# Reading a nanobody interface on a GLPGLI family protein

The surface this nanobody covers combines several strands, a loop and part of a helix, with aromatic and aliphatic side chains lying among charged ones. It belongs to the target, a GLPGLI family protein from unclassified Bacteroidota.

Target sequence: MNYKRYINITSFTFISIFLFHLNSFSQNALIGKTRFSTSYIFNDGVYISFEQLLLNKPLSFERITNGNKNALNWYDNLFKSQKINFLDDFGVQQSINTKQIWGYCRSNALYVNYNDDFFRIPYIGKISHFVGTQTVRSDFGYDPYYGYNSGMLPSYETSHVVQNIIDFESGKIYPFTLETVQAFISKDAELFNEFNLLKKNKKKQMLFLYIRRYNERNPLYLPK

Starting nanobody: QVQLVESGGGLVQAGGSLRLSCAASGNIGDYYVVGWYRQTPGSQRELVATIVGRPDDYAGNTNYVDSVKGRFTISGDNAKNTVYLQMSSLKPEDTAVYYCNLINFDYTSGGSYNYWGQGTQVTVSS

Predicted starting complex, target first:
Amino acid sequence: MNYKRYINITSFTFISIFLFHLNSFSQNALIGKTRFSTSYIFNDGVYISFEQLLLNKPLSFERITNGNKNALNWYDNLFKSQKINFLDDFGVQQSINTKQIWGYCRSNALYVNYNDDFFRIPYIGKISHFVGTQTVRSDFGYDPYYGYNSGMLPSYETSHVVQNIIDFESGKIYPFTLETVQAFISKDAELFNEFNLLKKNKKKQMLFLYIRRYNERNPLYLPK
Amino acid sequence: QVQLVESGGGLVQAGGSLRLSCAASGNIGDYYVVGWYRQTPGSQRELVATIVGRPDDYAGNTNYVDSVKGRFTISGDNAKNTVYLQMSSLKPEDTAVYYCNLINFDYTSGGSYNYWGQGTQVTVSS
């Protein structure tokens, strides 16, 4: 455990009292939690919010009332639908826009909502990583031969594979770039100082290594 | 080194079906993304569909561009290191060279690797 988290400013008299209280609070903060590892199991269901994920308390699939659950494509149809319909804790029918959920877990695989689609998160830590797709549409109808709004130049879509990171404190998604990774690892001063000694091309090559080292030095704790 | 071999292309009439295969040889690792792309002469490659390869669950994580939704289905067979694109209700505008792309992520080394196949021609006649 990094001692800097629990020791701020000191005199010998106040340090003794303060360190006792910090140790007690640190132990209490970890009660009922375990260090995340690849053996950790997220419960199956829909995580409407990121807080539900951090508590490992999803909306169970048993409470979902969409369609026929015996159909082989039920999960795919569910997450491609506009709404998820479910029974709340009191048995009352509720509905939420599918675009508003954070993600879901099924068969020991965690998925996150990104650009209105769901993508598996194969690498989980305080900085998590996944690959998604991003579709870019061009709706510019200008054609130098036929003019603006001619109807002769159709809109088109281009799609590409993108790498992303997840801040596992907030559940927010950022692009996997030098800038975003550097901002996150800067919270670990020793690691950040080491990273800053690298030349720019080497930094880009080693982004993932520094994510892994950050997660090893700054472990994620989740409910037992 | 990973090598990708596409197959299953050819000539088909409008409304017909084809199944493309992308067989990967070599060590593709535990986590990968496979994409099908298509390209017509004079255009950039367009992503058609993607699938995440690990672990194999029923639904997989599949995504499609709007122009093929409901007509194309991407699927995988992890035991054979093969990804499929089932194309149905084919239209002349689906005529293109179809390419398989695999991005392998090595979380130990922190590197990603990007592999392309040679492509397979799909021609849809009116």
């Amino acid at each position: 455990m990094n001692y800097k988290r629990y020791i701020n400013i000191t005199s010998f008299t106040f340090i003794s009292i303060f360190l006792f209280h910090l140790n007690s609070f640190s132990q209490n903060a970890l009660i009922g939690k375990t260090r995340f590892s690849t053996s950790y199991i997220f419960n199956d269901g829909v995580y409407i919010s990121f807080e539900q994920l951090l508590l490992n308390k999803p909306l169970s699939f048993e409470r979902i009332t969409n369609g026929n659950k015996n159909a082989l494509n039920w999960y795919d149809n569910l997450f491609k639908s506009q709404k998820i319909n479910f029974l709340d804790d009191f048995g009352v029918q509720q509905s939420i826009n599918t675009k508003q959920i954070w993600g879901y877990c099924r068969s020991n695989a965690l998925y996150v909502n990104y650009n209105d689609d769901f993508f598996r998160i194969p690498y989980i830590g305080k900085i998590s990583h996944f690959v998604g797709t991003q579709t870019v549409r061009s709706d510019f109808g200008y054609d130098p031969y036929y003019g603006y709004n001619s109807g002769m130049l159709p809109s088109y879509e281009t799609s590409h594979v993108v790498q992303n990171i997840i801040d596992f404190e907030s559940g927010k998604i950022y692009p996997f770039t030098l800038e975003t990774v550097q901002a996150f690892i800067s919270k670990d001063a020793e690691l950040f100082n080491e990273f800053n000694l690298l030349k720019k091309n080497k930094k880009k090559q080693m982004l993932f290594l520094y994510i892994r080292r950050y997660n090893e030095r700054n472990p994620l704790y989740l409910p037992k | 080194q990973v090598q990708l071999v596409e197959s299953g292309g050819g000539l088909v009439q409008a409304g017909g079906s084809l199944r493309l295969s992308c067989a990967a040889s070599g060590n593709i690792g535990d986590y990968y993304v496979v994409g099908w792309y298509r390209q017509t002469p004079g255009s950039q490659r367009e992503l058609v569909a993607t699938i995440v390869g690990r672990p194999d669950d029923y639904a997989g994580n599949t995504n499609y561009v709007d122009s093929v939704k409901g007509r194309f289905t991407i699927s995988g067979d992890n035991a054979k290191n093969t990804v499929y694109l089932q194309m149905s209700s084919l239209k002349p505008e689906d005529t293109a060279v179809y390419y398989c792309n695999l991005i392998n992520f090595d979380y130990t080394s922190g590197g990603s690797y990007n592999y392309w196949g040679q492509g397979t021609q799909v021609t849809v006649s009116s």

Numbering runs sequentially along each chain, without an antibody scheme. At the start, binder Y31 in CDR1 and Y107 in CDR3 meet the target loop at P122, while binder F105 rests on target strand residues H129, V131 and Q163. The nanobody's framework covers more of the strands, and the backbone of its T108 hydrogen-bonds to R212 in the target helix.

All structures and binding effects here are computed, and only experiments could confirm them. Each mutant is made from and compared with the current lead, initially the starting nanobody.

## Y31L + Y107E

What happens when binder Y31 becomes leucine and Y107 becomes glutamate?

Result: The predicted effect is strongly negative. In the current lead, Y31 touches target R120 and P122, while Y107 lies against target P122, Y123, H129 and F208 and hydrogen-bonds to H129. The mutant cannot be placed reliably. A carboxylate probably suits this ring-rich patch poorly, though either substitution could contribute.

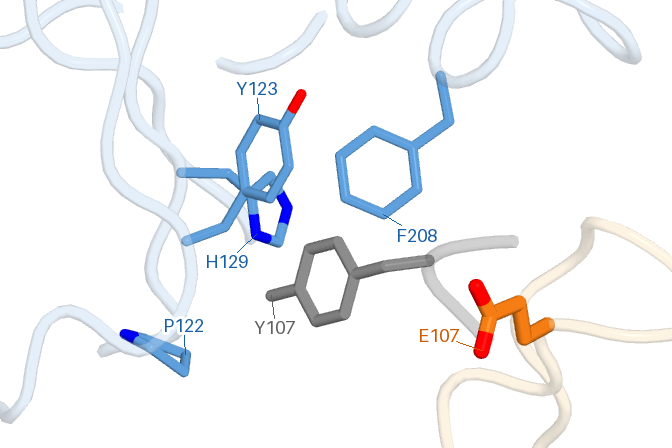
Y107E overlaid on the earlier pose near target P122, Y123, H129 and F208, with the old side chain gray, the new one orange and target residues blue. These views use one predicted model apiece and draw its polar contacts as dashes; the description keeps to bonds found in a majority of the models.

## Y31D

How does aspartate fare at CDR1 position 31?

Result: The predicted effect is neutral, and the current lead stays. D31 keeps the contact with target P122 but loses target R120, despite their opposite charges. Elsewhere, binder F105 gains target F208. In this pose, the tyrosine ring appears dispensable.

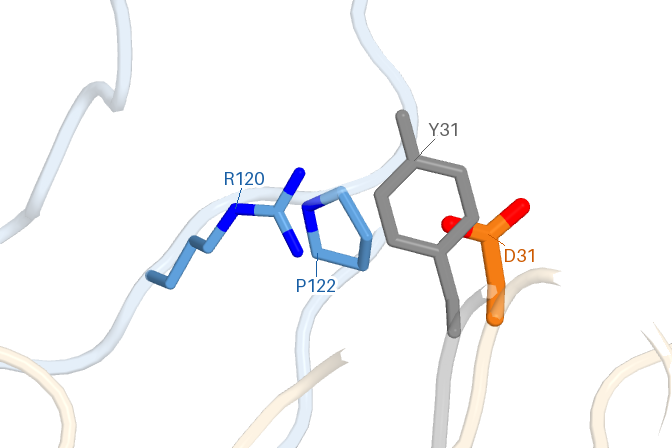
Y31D beside target R120 and P122.

## Y58W + F105R

What follows from tryptophan at CDR2 position 58 and arginine at CDR3 position 105?

Result: The pair has a large negative predicted effect and is dropped. Binder Y58 has no lasting target contact, whereas F105 covers target H129, V131 and Q163. No dependable pose emerges for the mutant. Trading that hydrophobic ring for a charge is the likelier cause, but it is not tested alone.

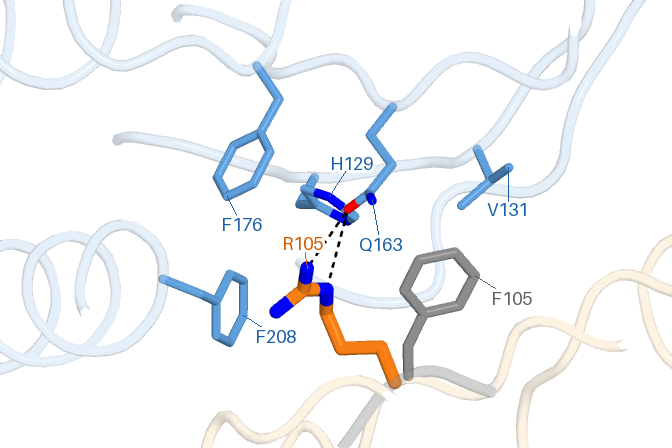
F105R among target H129, V131, Q163, F176 and F208.

## Y107V + Y113W

Within CDR3, what if Y107 shrinks to valine while Y113 grows to tryptophan?

Result: The predicted effect is positive, making this mutant the current lead. V107 retains target Y123 and F208, gives up P122 and H129, and forms a backbone hydrogen bond to target R212. Neither residue at position 113 touches the target consistently.

The nanobody also shifts. Its Y31 now supplies the hydrogen bond to target H129, its N63 bonds to target D117, and its F105 reaches target F208. The smaller valine may make room for this arrangement, although the credit belongs to the pair.

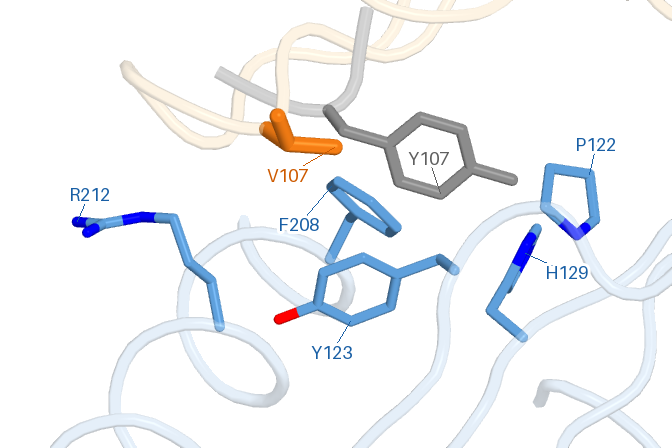
Y107V with target P122, Y123, H129, F208 and R212.

## Y31F + V107L

What comes of removing the hydroxyl from binder Y31 and lengthening V107 to leucine?

Result: The predicted effect is sharply negative, so neither is kept. In the current lead, Y31 nestles among target P122, Y123, H129 and F208. F31 retains only P122 and cannot make the hydrogen bond to H129. L107 still touches target Y123 and F208 but loses its backbone bond to R212. Even conservative substitutions can evidently unsettle a close fit.

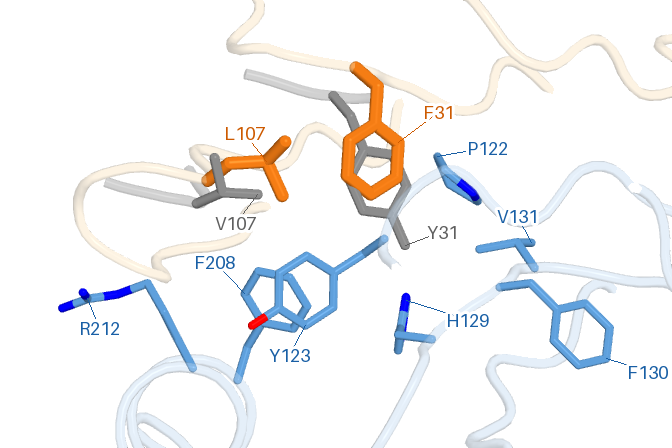
Y31F and V107L near target P122, Y123, H129, F208 and R212.

## V52M

Does it matter if valine at CDR2 position 52 becomes methionine?

Result: Yes, the predicted effect is positive, and M52 joins the current lead. Valine only grazes target P122, whereas methionine lies against target R120, P122 and V131. Its longer, flexible side chain probably fills space that valine cannot reach, outweighing the lost hydrogen bond between binder N63 and target D117.

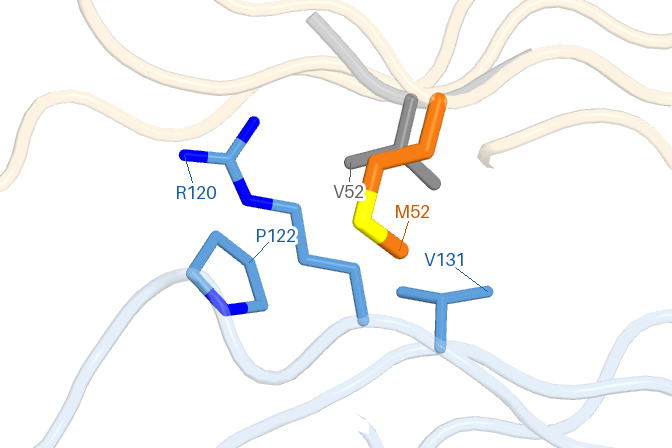
V52M beside target R120, P122 and V131.

## S109L

How does leucine compare with serine at CDR3 position 109?

Result: Leucine has a strongly negative predicted effect, so serine stays. Both side chains merely brush target L209 and R212. The added hydrophobic bulk finds no new packing, but the contacts do not explain so large a loss.

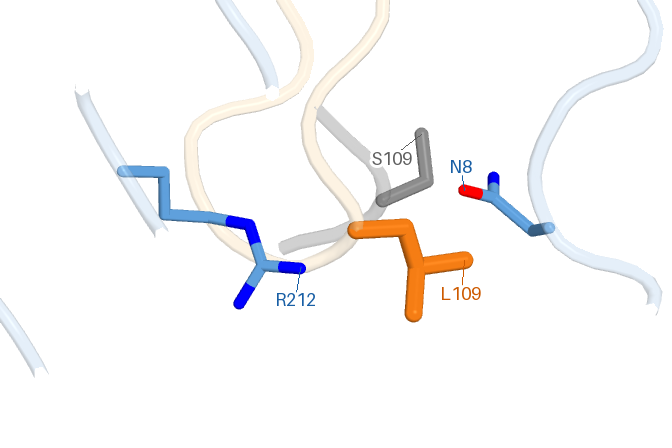
S109L with target N8 and R212.

## S109K + G110A

What about lysine at binder position 109, together with alanine for the neighbouring glycine?

Result: The predicted effect is very negative, leaving the current lead unchanged. S109 only skims the target helix, but G110 shares a backbone-to-backbone hydrogen bond with target L209. The mutant's placement is uncertain. Alanine might restrict a backbone shape that glycine allows, or lysine might be repelled by target R212.

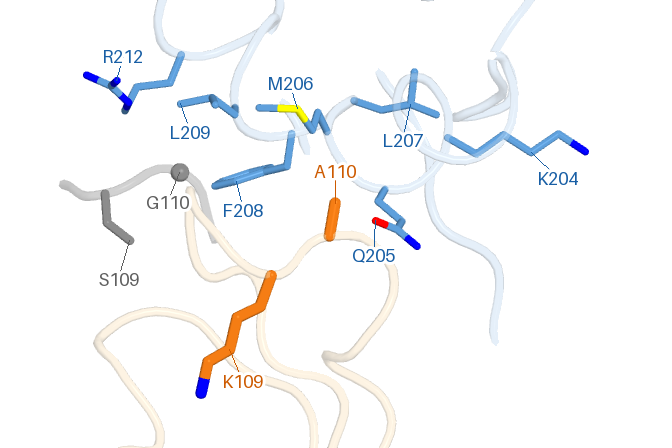
S109K and G110A overlaid on the earlier pose near target K204 through L209 and R212.

## Y31Q

What does glutamine do in place of binder Y31?

Result: Its predicted effect is strongly negative, and tyrosine remains. Y31 at this stage contacts target P122, Y123, H129 and V131 and hydrogen-bonds to H129, while the mutant finds no convincing pose. Glutamine can form hydrogen bonds but lacks a broad ring. Since Y31D is neutral in the starting design, the dependence on tyrosine probably arises with the shifted pose.

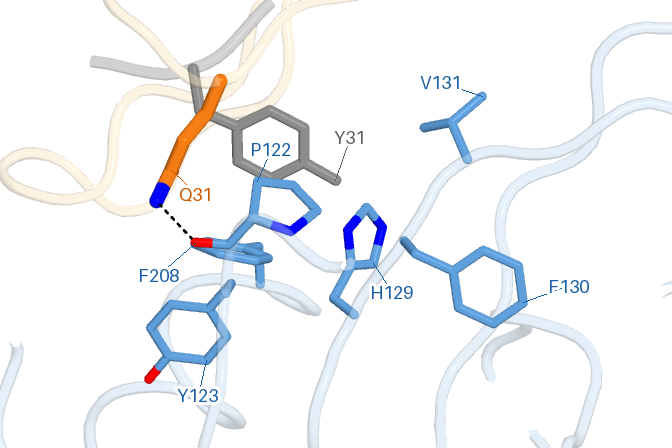
Y31Q among target P122, Y123, H129, F130, V131 and F208.

## G111S + W113Y

In CDR3, what if G111 becomes serine and W113 returns to tyrosine?

Result: Together they have a positive predicted effect and enter the current lead. Position 111 still only grazes target F208, and position 113 still has no stable partner. The differences lie elsewhere: binder S112 settles against target F208 as binder V107 leaves it, and binder N61 gains a hydrogen bond to the backbone of target R120. This suggests an indirect adjustment of the loop, which either substitution could cause.

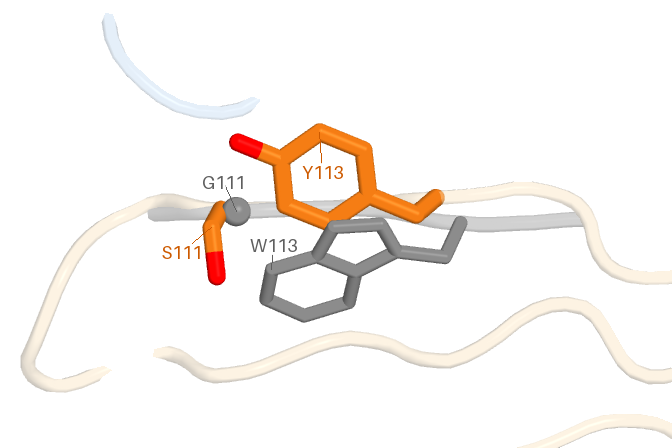
G111S and W113Y, with no target residue near enough to draw.

## M52Y + P55Y

How does CDR2 respond to tyrosines at positions 52 and 55?

Result: A large negative predicted effect rules out the pair. In the current lead, M52 rests on target R120 and P122, while P55 makes no persistent contact. The mutant has no trustworthy pose. A rigid ring may not fit where methionine bends into place, or losing proline may loosen the loop.

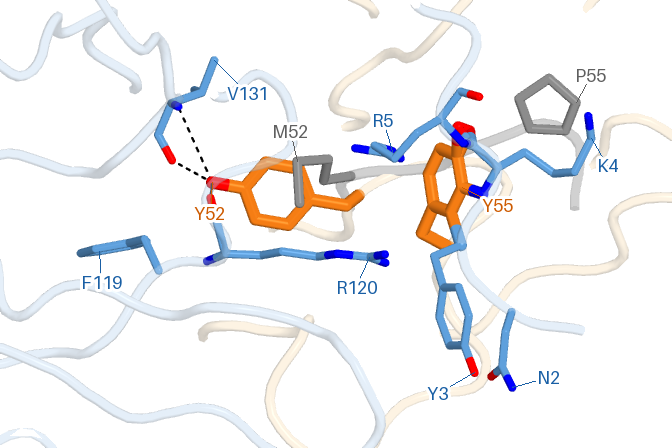
M52Y and P55Y with target N2 through R5, F119, R120 and V131.

## T108I

What happens when isoleucine replaces threonine at CDR3 position 108?

Result: The predicted effect is heavily negative, and threonine stays. The backbone hydrogen bond to target R212 survives, but binder N61 loses its bond to the backbone of target R120. A close approach between the positive charges of binder R54 and target R120 also disappears, without rescuing the mutant. The nonpolar side chain may disturb how the nanobody sits, though the local contacts do not show how.

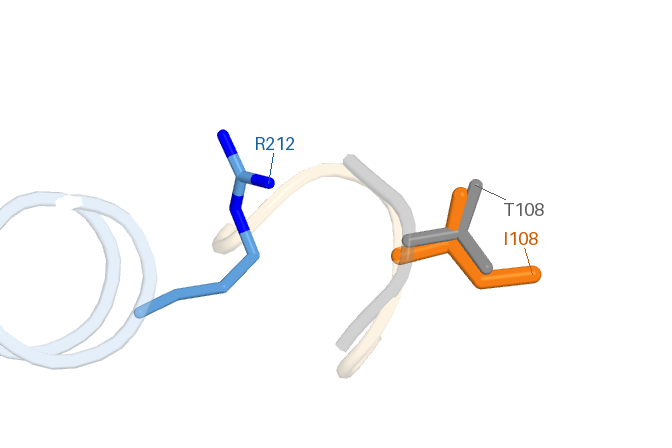
T108I beside target R212.

## Y31L + R54L

What do leucines do at CDR1 position 31 and CDR2 position 54?

Result: Their predicted effect is strongly negative, and the current lead stands. Binder Y31 occupies its patch around target H129. Binder R54 hydrogen-bonds to the backbone of target P122, although it sits near the like-charged target R120. Leucine side chains cannot hydrogen-bond, and the mutant's position is unresolved. Y31Q suggests that losing tyrosine could be enough to explain this.

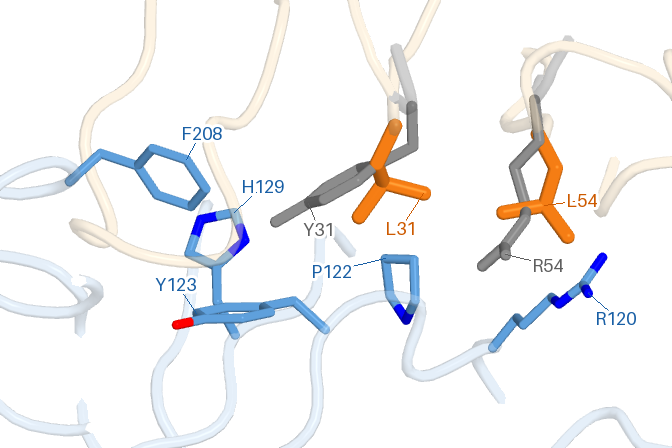
Y31L and R54L overlaid on the earlier pose with target R120, P122, Y123, H129 and F208.

## R54W

And if binder R54 alone changes, this time to tryptophan?

Result: Predicted binding is essentially unchanged, so arginine is retained. W54 lies against target R120 and P122, removing the charge conflict but also the hydrogen bond to P122. Binder M52 loses target R120, while binder N63 gains a hydrogen bond to target T133. These gains and losses appear to cancel.

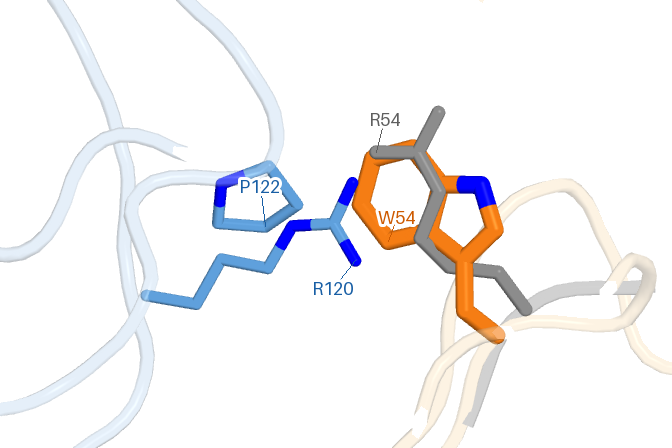
R54W beside target R120 and P122.

## T108Q

How does glutamine fare in place of binder T108?

Result: The predicted effect is neutral, and the current lead keeps threonine. Q108 preserves the backbone bond to target R212, though binder S112 loses contact with target F208. Because isoleucine also preserves that bond yet fares much worse, this position may prefer a polar side chain.

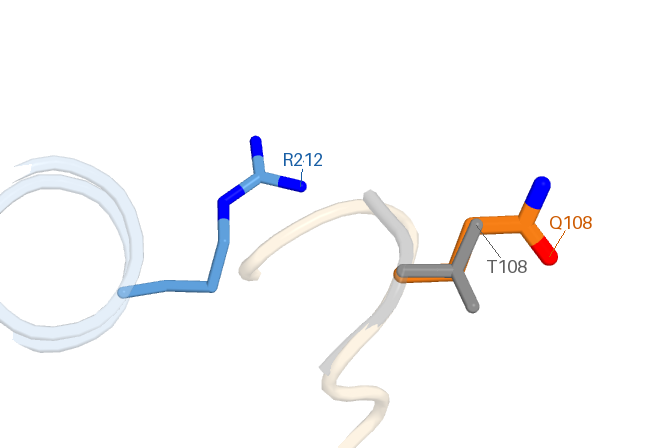
T108Q beside target R212.

## Y31K + F105L

What follows when binder Y31 becomes lysine and F105 becomes leucine?

Result: The predicted effect is deeply negative, and neither is carried forward. In the current lead, both rings touch target H129 and F208, with Y31 also reaching target P122 and Y123, and F105 reaching target V131 and Q163. No reliable complex is modelled for the mutant. Removing both rings probably strips the centre of the interface, though their separate shares are unknown.

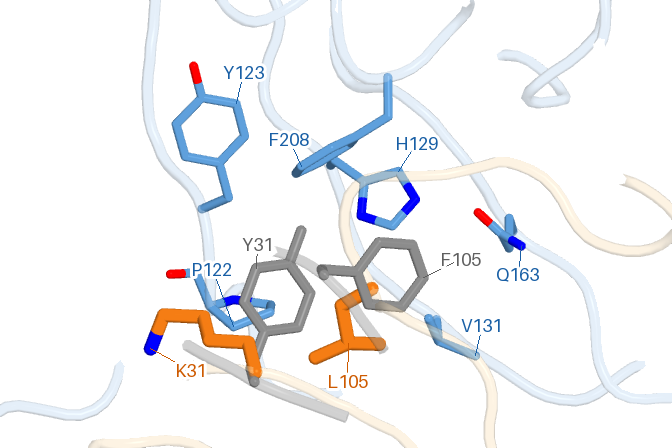
Y31K and F105L overlaid on the earlier pose with target P122, Y123, H129, V131, Q163 and F208.

## V52M + Y107V + G111S

The best design overall carries these substitutions, with position 113 back at its original tyrosine. Its predicted binding is far better than the starting nanobody's, and its interface is modelled with confidence.

Final nanobody: QVQLVESGGGLVQAGGSLRLSCAASGNIGDYYVVGWYRQTPGSQRELVATIMGRPDDYAGNTNYVDSVKGRFTISGDNAKNTVYLQMSSLKPEDTAVYYCNLINFDVTSGSSYNYWGQGTQVTVSS

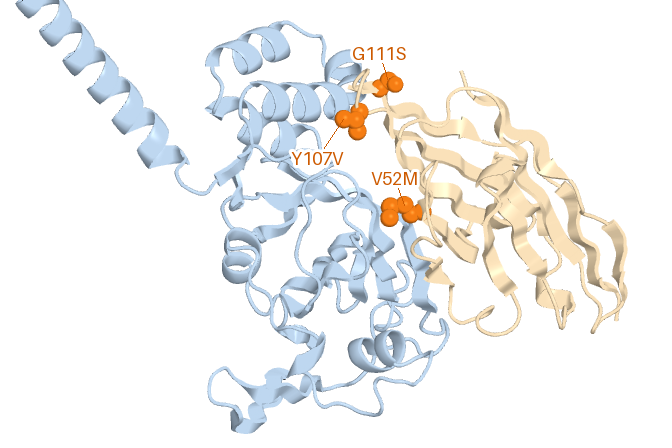
The whole final complex, with the target pale blue, the binder pale orange and side chains that differ from the start as orange spheres.

## What this target wants from a binder

The predictions favor aromatic cover over target P122, Y123, H129, V131 and F208. In the final pose, binder Y31 and F105 provide it, with tyrosine also hydrogen-bonding to target H129. Flexible methionine at binder position 52 extends the packing to target R120, while position 54 accepts arginine or tryptophan.

At the target helix, much of the modelled grip comes from the binder's backbone: positions 107 and 108 bond to target R212, and G110 bonds to target L209. The favored CDR3 has compact valine at 107, a polar residue at 108 and small residues from 109 through 112, although V107 and S111 are each tested only within a pair.

The predictions argue against replacing Y31 once it bonds to target H129, and against leucine at binder position 109 or isoleucine at 108. Less directly, paired substitutions warn against a charge at binder positions 105 or 107, a ring at 52 and the loss of glycine at 110.